Antibody changes at a loop and helix of MazF9

A lysine projected from the loop on one side of the chosen site on MazF9, an endoribonuclease of Mycobacterium tuberculosis, while a helix and a tryptophan near the C terminus formed the other side. All structures and binding effects described here were computed, and none was measured.

Target sequence: MMRRGEIWQVDLDPARGSEANNQRPAVVVSNDRANATATRLGRGVITVVPVTSNIAKVYPFQVLLSATTTGLQVDCKAQAEQIRSIATERLLRPIGRVSAAELAQLDEALKLHLDLWS

Starting antibody Fv: VH: EVQLVESGGGLVQPGRSLRLSCTASGFTFSSYAMSWVRQAPGKGLEWVAEIYQTKYDSHTEYAESVKGRFTISRDDSKSIVYLQMNSLRTEDTALYYCTRDGSVFISSRLQHVEVMDVWGKGTTVTVSS VL: DIQMTQSPSSVSASVGDRVTITCRASQSIYWVLNWYQQKPGKAPKLLIYAASNLQSGVPSRFSGSGSGTDFTLTISSLQPEDFASYFCQQTFYPHTTFGGGTKVEME

Folding the sequences together gives this model.
């Protein structure tokens, strides 16, 4: 069962326009009760935030992820603006997980992007 | 000391070309994105172009007002960023600044923001008949 | 593009005065606003980032506030070296945009 904060390789194709595409890492951000239900049913949806290795710019709705603690091959960023509901069949394999500090940063990035901040 | 020094400005006629250079010192040049920002006489600042680090394929972006006419490039071995300005117009008359672009972490918000934390003094480009 | 409107365009003030400069964005930039100081003949210098954070080496008489669309730079007691132009910048939306500037000059 995938858990919130885990990083999985996912298949995001097909995609349109500026949507994140291809096979790439993504951080699971749906709650674990929902994740457990999707796993038990074998055909549910989960919510993920795609990851990119292009860290030339890091906007407030994005989070730097350290390779040394996450299991990623290089330092990357999670892009909250690319949040996506995906079928569980799109999950290819586990990679690792974000740290507690990185997950807290991602929570704030999601709040900002979704206009839930205060 | 961290420095950016622009050069290559001058007086040119409309339709001509000019190449600006910005020489960086005092920091690891290859670790930073760089921009050009201009200031027309008596006006505010206008972002012109940016170039990412070479490890991000030196990705470039341009303001609509210069797209197709200006080209930003970098030479990490010399720590120089260039702005090739073709088909110059009178409205391109400005003081051109080079900037170092950085991400700063804001601990109270747990987020990064982009800033231009180092600027040069600029080089003047005058386009007139 | 996000339009940034600064006011006033200039202000005449004396040493010791409290000076307030405003910056308004055409749509919400949340708190993602920077302030720069440019003294005559000098390069611009980062003063405040993310609305309210002072850059290292900036005197505590400078402060920034605001969020959403309305932002303020305050100089609590103007000093001779503070006569300069001040520019706001948003970096929330690509491409970054600047305000038109405010010149603070001696009365």
């Amino acid at each position: 069962m995938m858990r919130r904060g885990e990083i999985w390789q996912v298949d995001l194709d097909p995609a349109r326009g500026s949507e994140a595409n291809n096979q790439r890492p993504a951080v699971v951000v749906s709650n674990d009760r929902a994740n457990a239900t999707a796993t038990r049913l074998g055909r549910g949806v989960i919510t993920v935030v795609p990851v990119t290795s292009n860290i030339a710019k890091v906007y407030p709705f994005q989070v730097l992820l350290s390779a040394t603690t996450t299991g990623l091959q290089v330092d990357c960023k999670a892009q909250a603006e690319q949040i996506r509901s995906i079928a569980t069949e799109r999950l290819l394999r586990p990679i690792g997980r974000v740290s507690a500090a990185e997950l807290a940063q991602l929570d704030e990035a999601l709040k900002l992007h979704l206009d839930l901040w205060s | 000391e961290v420095q950016l020094v622009e050069s290559g400005g001058g007086l040119v006629q409309p339709g001509r070309s000019l190449r600006l250079s910005c020489t960086a010192s005092g920091f690891t040049f290859s670790s930073y994105a760089m921009s050009w920002v201009r200031q027309a006489p008596g006006k505010g600042l206008e972002w012109v172009a940016e170039i990412y680090q070479t490890k991000y394929d030196s990705h470039t972006e341009y303001a609509e007002s210069v797209k197709g006419r200006f080209t930003i490039s970098r030479d990490d071995s010399k720590s120089i960023v260039y702005l090739q300005m073709n088909s110059l117009r009178t409205e391109d008359t400005a003081l051109y600044y080079c900037t170092r672009d950085g991400s700063v972490f804001i601990s109270s918000r747990l987020q990064h923001v982009e800033v231009m934390d180092v600027w040069g003094k600029g080089t003047t480009v005058t386009v007139s008949s | 593009d996000i339009q940034m409107t600064q006011s006033p365009s200039s202000v005449s003030a004396s040493v010791g005065d409290r000076v307030t400069i405003t910056c308004r964005a055409s749509q919400s930039i949340y708190w993602v606003l920077n302030w720069y100081q440019q003294k005559p003949g000098k390069a611009p210098k980062l003063l405040i980032y993310a609305a309210s954070n002072l850059q290292s080496g900036v005197p505590s008489r400078f402060s920034g506030s605001g969020s959403g669309t309305d932002f303020t730079l305050t100089i609590s007691s103007l000093q001779p070296e503070d006569f300069a132009s001040y520019f706001c910048q948003q970096t929330f939306y690509p491409h970054t945009t600047f305000g038109g500037g405010t010149k603070v000059e001696m009365e």

Heavy- and light-chain residues carry the prefixes H: and L:, and target residues have none. Numbering is sequential along each chain rather than by an antibody scheme. In the starting model, the lysine, K57, formed a salt bridge with H:E50, CDR-H3 spanned loop and helix, and CDR-L1 covered the tryptophan, W117. Each round was built on and compared with the parent sequence, meaning the best design up to that point.

Round 1. H:Y52E in CDR-H2 was paired with H:Q111L in CDR-H3. The tyrosine had rested on A56 and K57, while the glutamine had touched P60 and hydrogen-bonded to the E108 backbone. Predicted binding was improved, and both changes were kept. H:E52 hydrogen-bonded to N54 while still touching A56, and H:L111 lay against P60, E108 and A109. Glutamate plausibly suited the asparagine's amide, and leucine the nonpolar proline and alanine, but their contributions could not be separated.

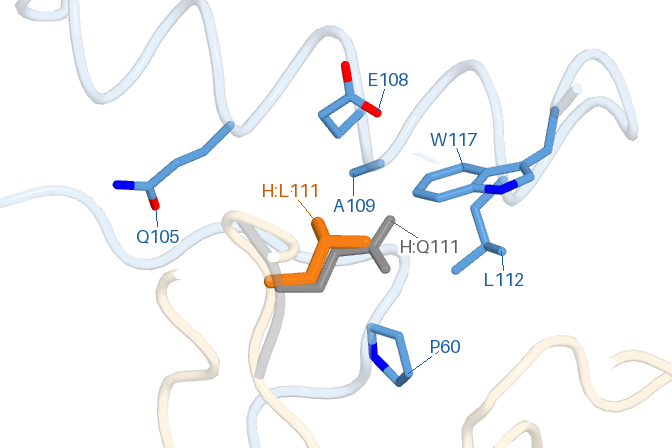
H:Q111L near P60, E108 and A109, with the old side chain gray, the new one orange and target residues blue. Dashes in these pictures mark polar contacts in a single prediction; a bond that most other predictions lack is treated as absent in the text.

Round 2. H:A33V in CDR-H1 came with L:F92L in CDR-L3. The alanine had only grazed A56, and the phenylalanine had leaned on L112. Predicted affinity was much higher, so this became the parent sequence. H:V33 now sat against A56, and L:L92 against P60. The branched aliphatic side chains may have fitted the target loop more closely, although neither was tested alone.

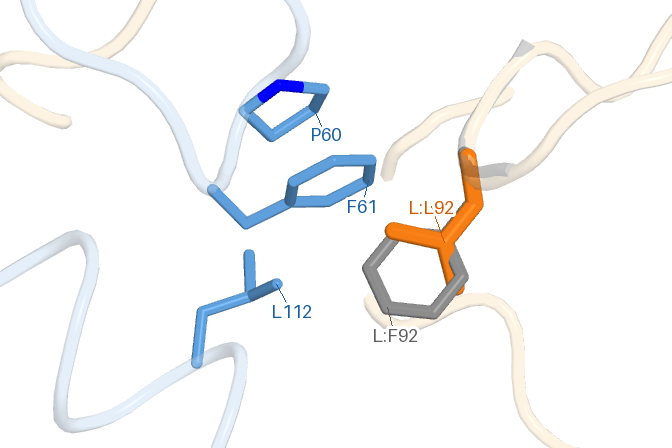
L:F92L beside P60, F61 and L112.

Round 3. H:Y56G removed a CDR-H2 ring that had covered N54, I55 and A56. Predicted binding was reduced, and the change was dropped. Glycine made no lasting contact, and nearby H:Q53 lost touch with A56, suggesting that the ring both supplied surface and steadied its own loop.

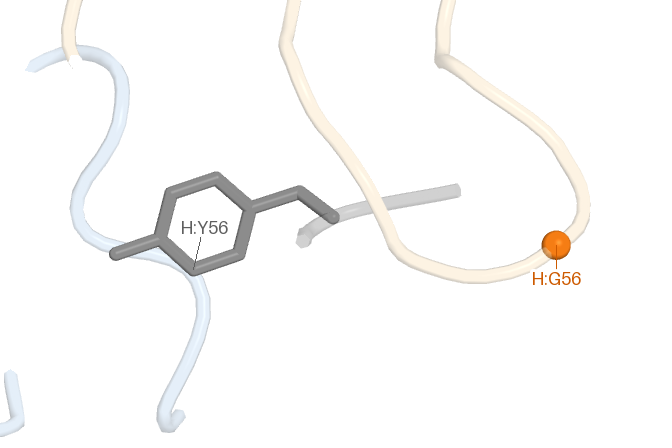
H:Y56G, with the earlier binder overlaid on the new pose.

Round 4. H:E52Y and H:L111Q restored two starting residues, replacing the glutamate at N54 and A56 and the leucine at P60, E108 and A109. Predicted affinity was slightly lower, and the parent sequence stood. Tyrosine touched A56 and K57 without bonding to N54, while glutamine contacted P60 and E108 and bonded to the P60 backbone. L:L92 gained F61, and L:P94 lost Y59. As in round 1, the N54 bond, the leucine's packing or both appeared useful.

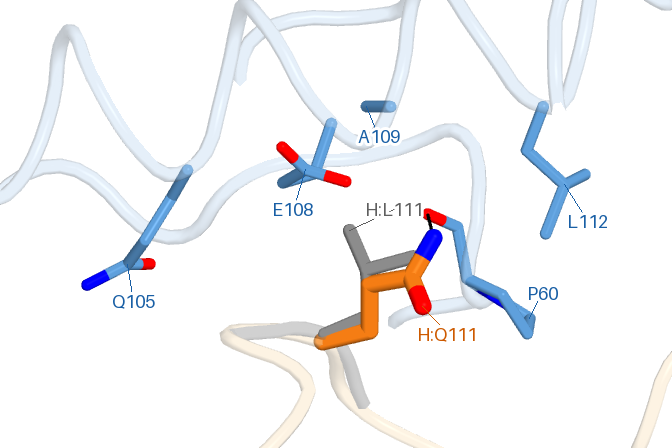
H:L111Q among P60, E108 and A109.

Round 5. H:L110D put a charge in place of a CDR-H3 leucine lying along A104, Q105 and E108 of the helix. Predicted binding was essentially unchanged, and leucine was retained. Aspartate reached only Q105, while L:L92 picked up F61. The leucine's wider coverage therefore seemed to matter little.

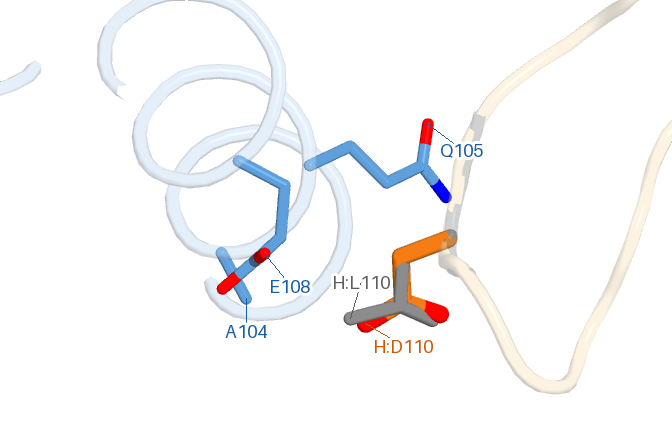
H:L110D next to A104, Q105 and E108.

Round 6. H:E114A in CDR-H3 was combined with L:L92M. The glutamate had contacted K57 and Y59 and hydrogen-bonded to the V58 backbone, and the leucine had touched P60. The pair reduced predicted binding and was discarded. Alanine had no stable contact, and H:S103 also lost its bond to the V58 backbone. Those losses probably outweighed several gains: methionine spanned P60, F61 and L112, H:D101 formed a salt bridge with K57, and H:R109 and H:L111 reached W117.

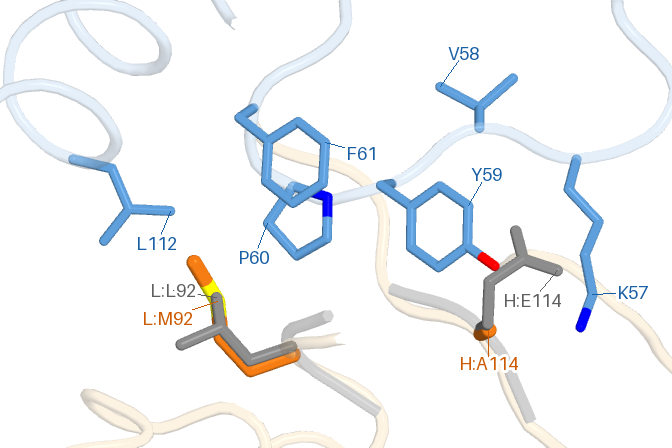
L:L92M and H:E114A with the K57 to F61 stretch and L112.

Round 7. H:Y56Q exchanged the ring over N54, I55 and A56 for a flexible amide. Predicted affinity was far lower, so tyrosine stayed. Glutamine did not settle on the target, and H:Q53 again lost A56. Length and polarity apparently could not replace a flat ring, though the contacts did not explain why glutamine fared worse than glycine.

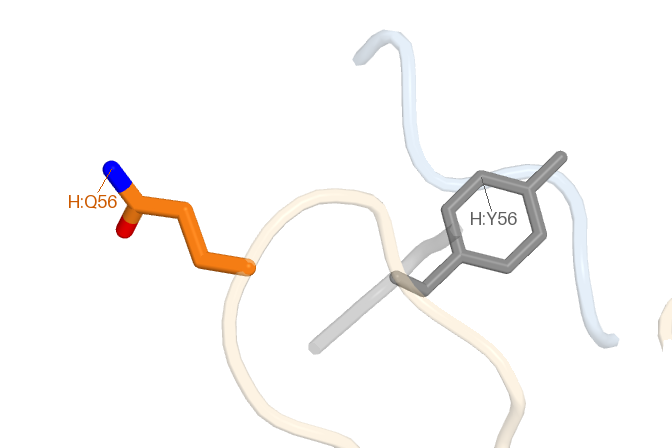
H:Y56Q, with the previous binder superimposed on the new pose.

Round 8. L:Y30N shortened a CDR-L1 residue that had lain against L112 and W117 and hydrogen-bonded to D115 and the L112 backbone. A slight reduction in predicted binding followed, and the change was not kept. Asparagine retained only the packing against L112, presumably lacking the reach for the rest.

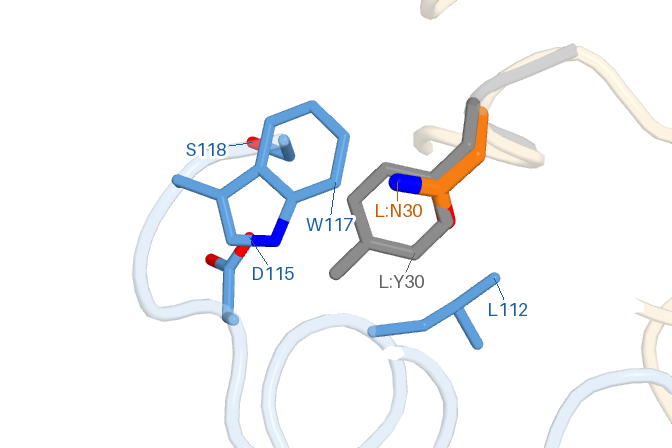
L:Y30N near L112, D115 and W117.

Round 9. H:E52F and H:L111R replaced the glutamate bonded to N54 and the leucine nestled among P60, E108 and A109. Predicted binding was greatly reduced, leaving the parent sequence in place. The complex could not be modelled with confidence, so its contacts were uncertain. Losing a hydrogen bond while bringing a charge to a partly nonpolar patch was one possible cause.

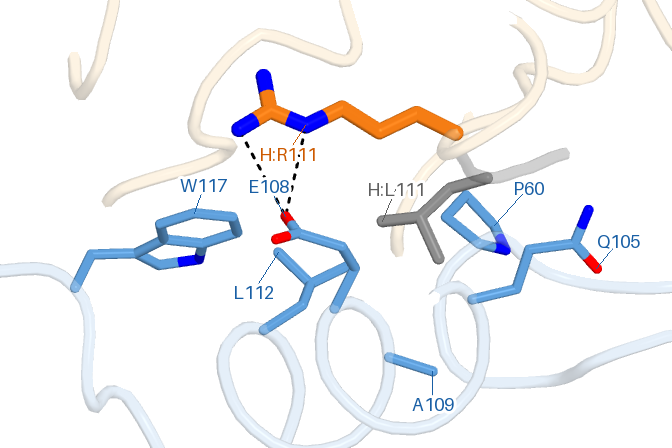
H:L111R with P60, E108, A109 and W117.

Round 10. H:E52F was next paired with H:H112R in CDR-H3. The glutamate had engaged N54 and A56, and the histidine had touched V58. Predicted affinity was lower, and neither change was carried forward. Phenylalanine met A56 and K57, and arginine met V58 and L64. However, the N54 bond disappeared, as did the contacts of H:S103 with V58, H:L111 with P60 and H:E114 with Y59, suggesting a poorer fit along the target loop.

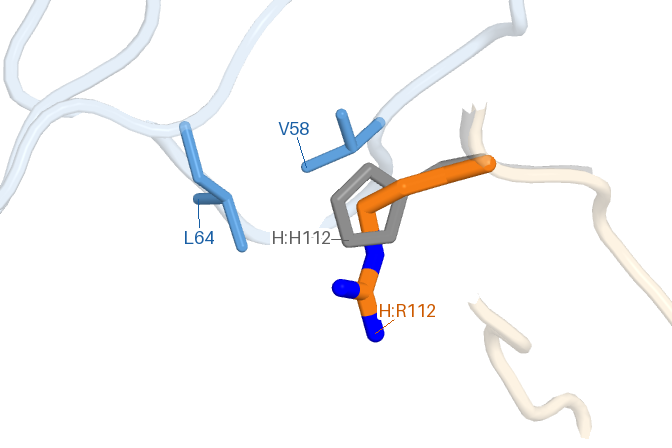
H:H112R beside V58 and L64.

Round 11. H:F105Y added a hydroxyl to a CDR-H3 ring resting on Q105, and L:Y93F removed one from a CDR-L3 ring resting on F61. With predicted binding about the same, the parent sequence was retained. H:Y105 added a hydrogen bond to Q105, whereas L:F93 made no persistent contact. Elsewhere, H:L111 gained W117, L:L92 gained F61 and L:P94 lost Y59. These effects may have been small or may have cancelled.

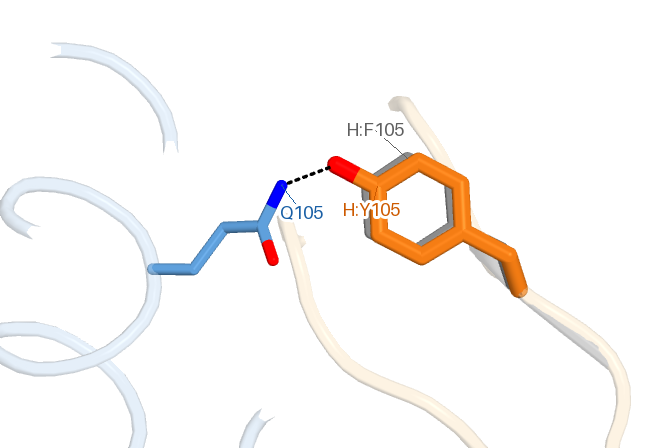
H:F105Y next to Q105.

Round 12. H:E52Y and H:L111Y placed tyrosines where glutamate had met N54 and A56 and leucine had met P60, E108 and A109. The design had much lower predicted affinity and was set aside. H:Y52 touched A56 and K57, while H:Y111 touched P60 and W117 but neither E108 nor A109. H:S103 lost its V58 bond, and H:E114 lost Y59. Round 4 differed only in having glutamine at H:111 and cost far less, so the ring was probably too bulky there.

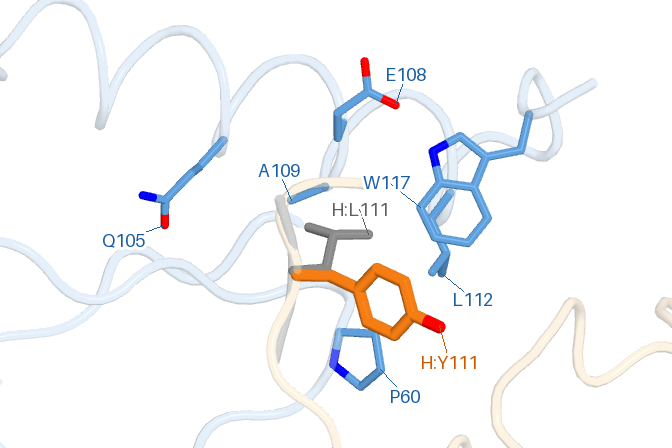
H:L111Y among P60, E108, A109 and W117.

Round 13. L:Y93Q substituted an amide for the ring lying on F61. Predicted binding was slightly improved, and the change entered the parent sequence. Glutamine merely brushed Y59, so the contacts did not explain the gain. Together with round 11, this suggested that the ring's contact with F61 was dispensable.

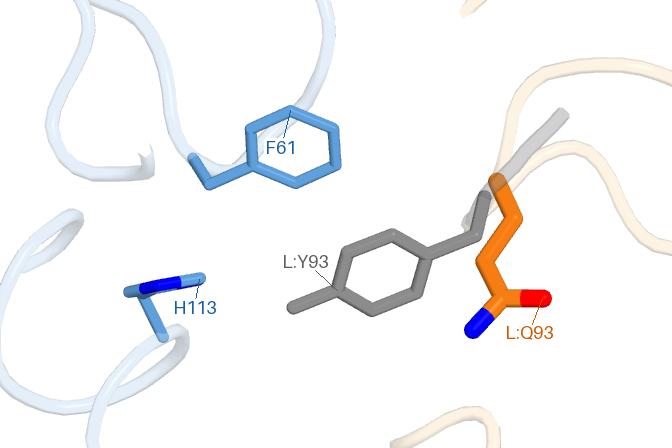
L:Y93Q with F61 and H113 of the target.

Round 14. H:Y56S put a small hydroxyl side chain in place of the tyrosine across N54, I55 and A56. Predicted affinity was lower, and the change was rejected. Serine found no steady partner, and L:W31 lost L112, although H:L111 gained W117. As with glycine and glutamine, the missing ring was the likely cause.

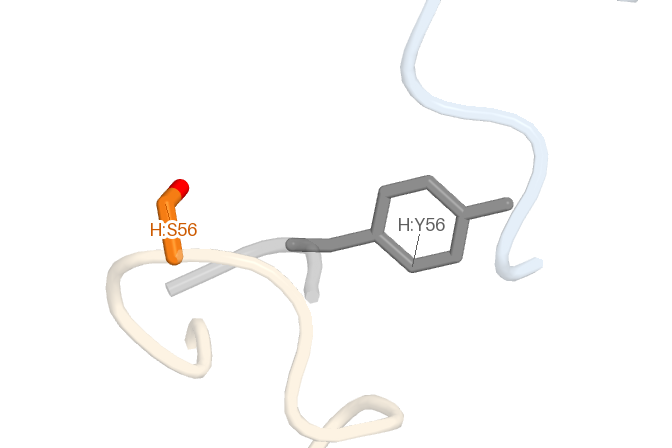
H:Y56S, with the earlier binder laid over the new pose.

The best design came from round 13 and carried H:A33V, H:Y52E, H:Q111L, L:F92L and L:Y93Q. Its predicted binding was greatly improved over the start, and its interface was modelled with confidence.

Final sequence: VH: EVQLVESGGGLVQPGRSLRLSCTASGFTFSSYVMSWVRQAPGKGLEWVAEIEQTKYDSHTEYAESVKGRFTISRDDSKSIVYLQMNSLRTEDTALYYCTRDGSVFISSRLLHVEVMDVWGKGTTVTVSS VL: DIQMTQSPSSVSASVGDRVTITCRASQSIYWVLNWYQQKPGKAPKLLIYAASNLQSGVPSRFSGSGSGTDFTLTISSLQPEDFASYFCQQTLQPHTTFGGGTKVEME

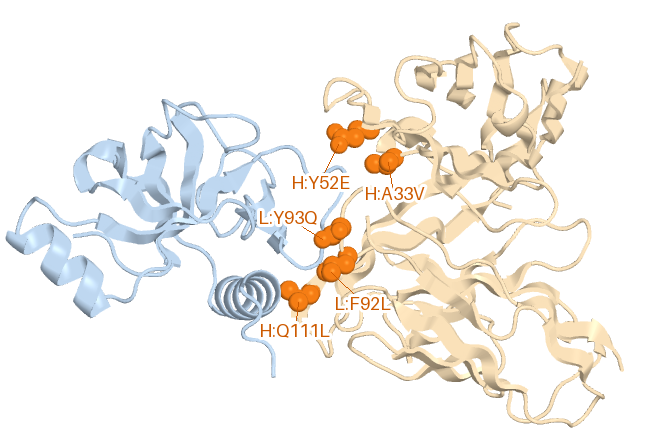
The final complex, with the target pale blue, the binder pale orange and side chains that differ from the start as orange spheres.

Overall, the predictions favored a close fit to the target loop from N54 to P60. The clearest preference was for tyrosine at H:56, where all three nonaromatic replacements lost contact. Glutamate at H:52, bonding to N54, was favored together with leucine at H:111, between P60 and the helix. Valine at H:33 and leucine at L:92 were likewise favored as a pair, although L:L92 had no steady contact in the final model.

The favored designs also kept H:E50 paired with K57, H:S103 and H:E114 bonded to the V58 backbone, and the rings of L:Y30 and L:W31 over L112 and W117. H:105, H:110 and L:93 appeared more tolerant. The predictions argued against trimming H:Y56, against tyrosine or, less certainly, arginine at H:111, and against giving up hydrogen bonds to the target loop in exchange for extra contacts elsewhere.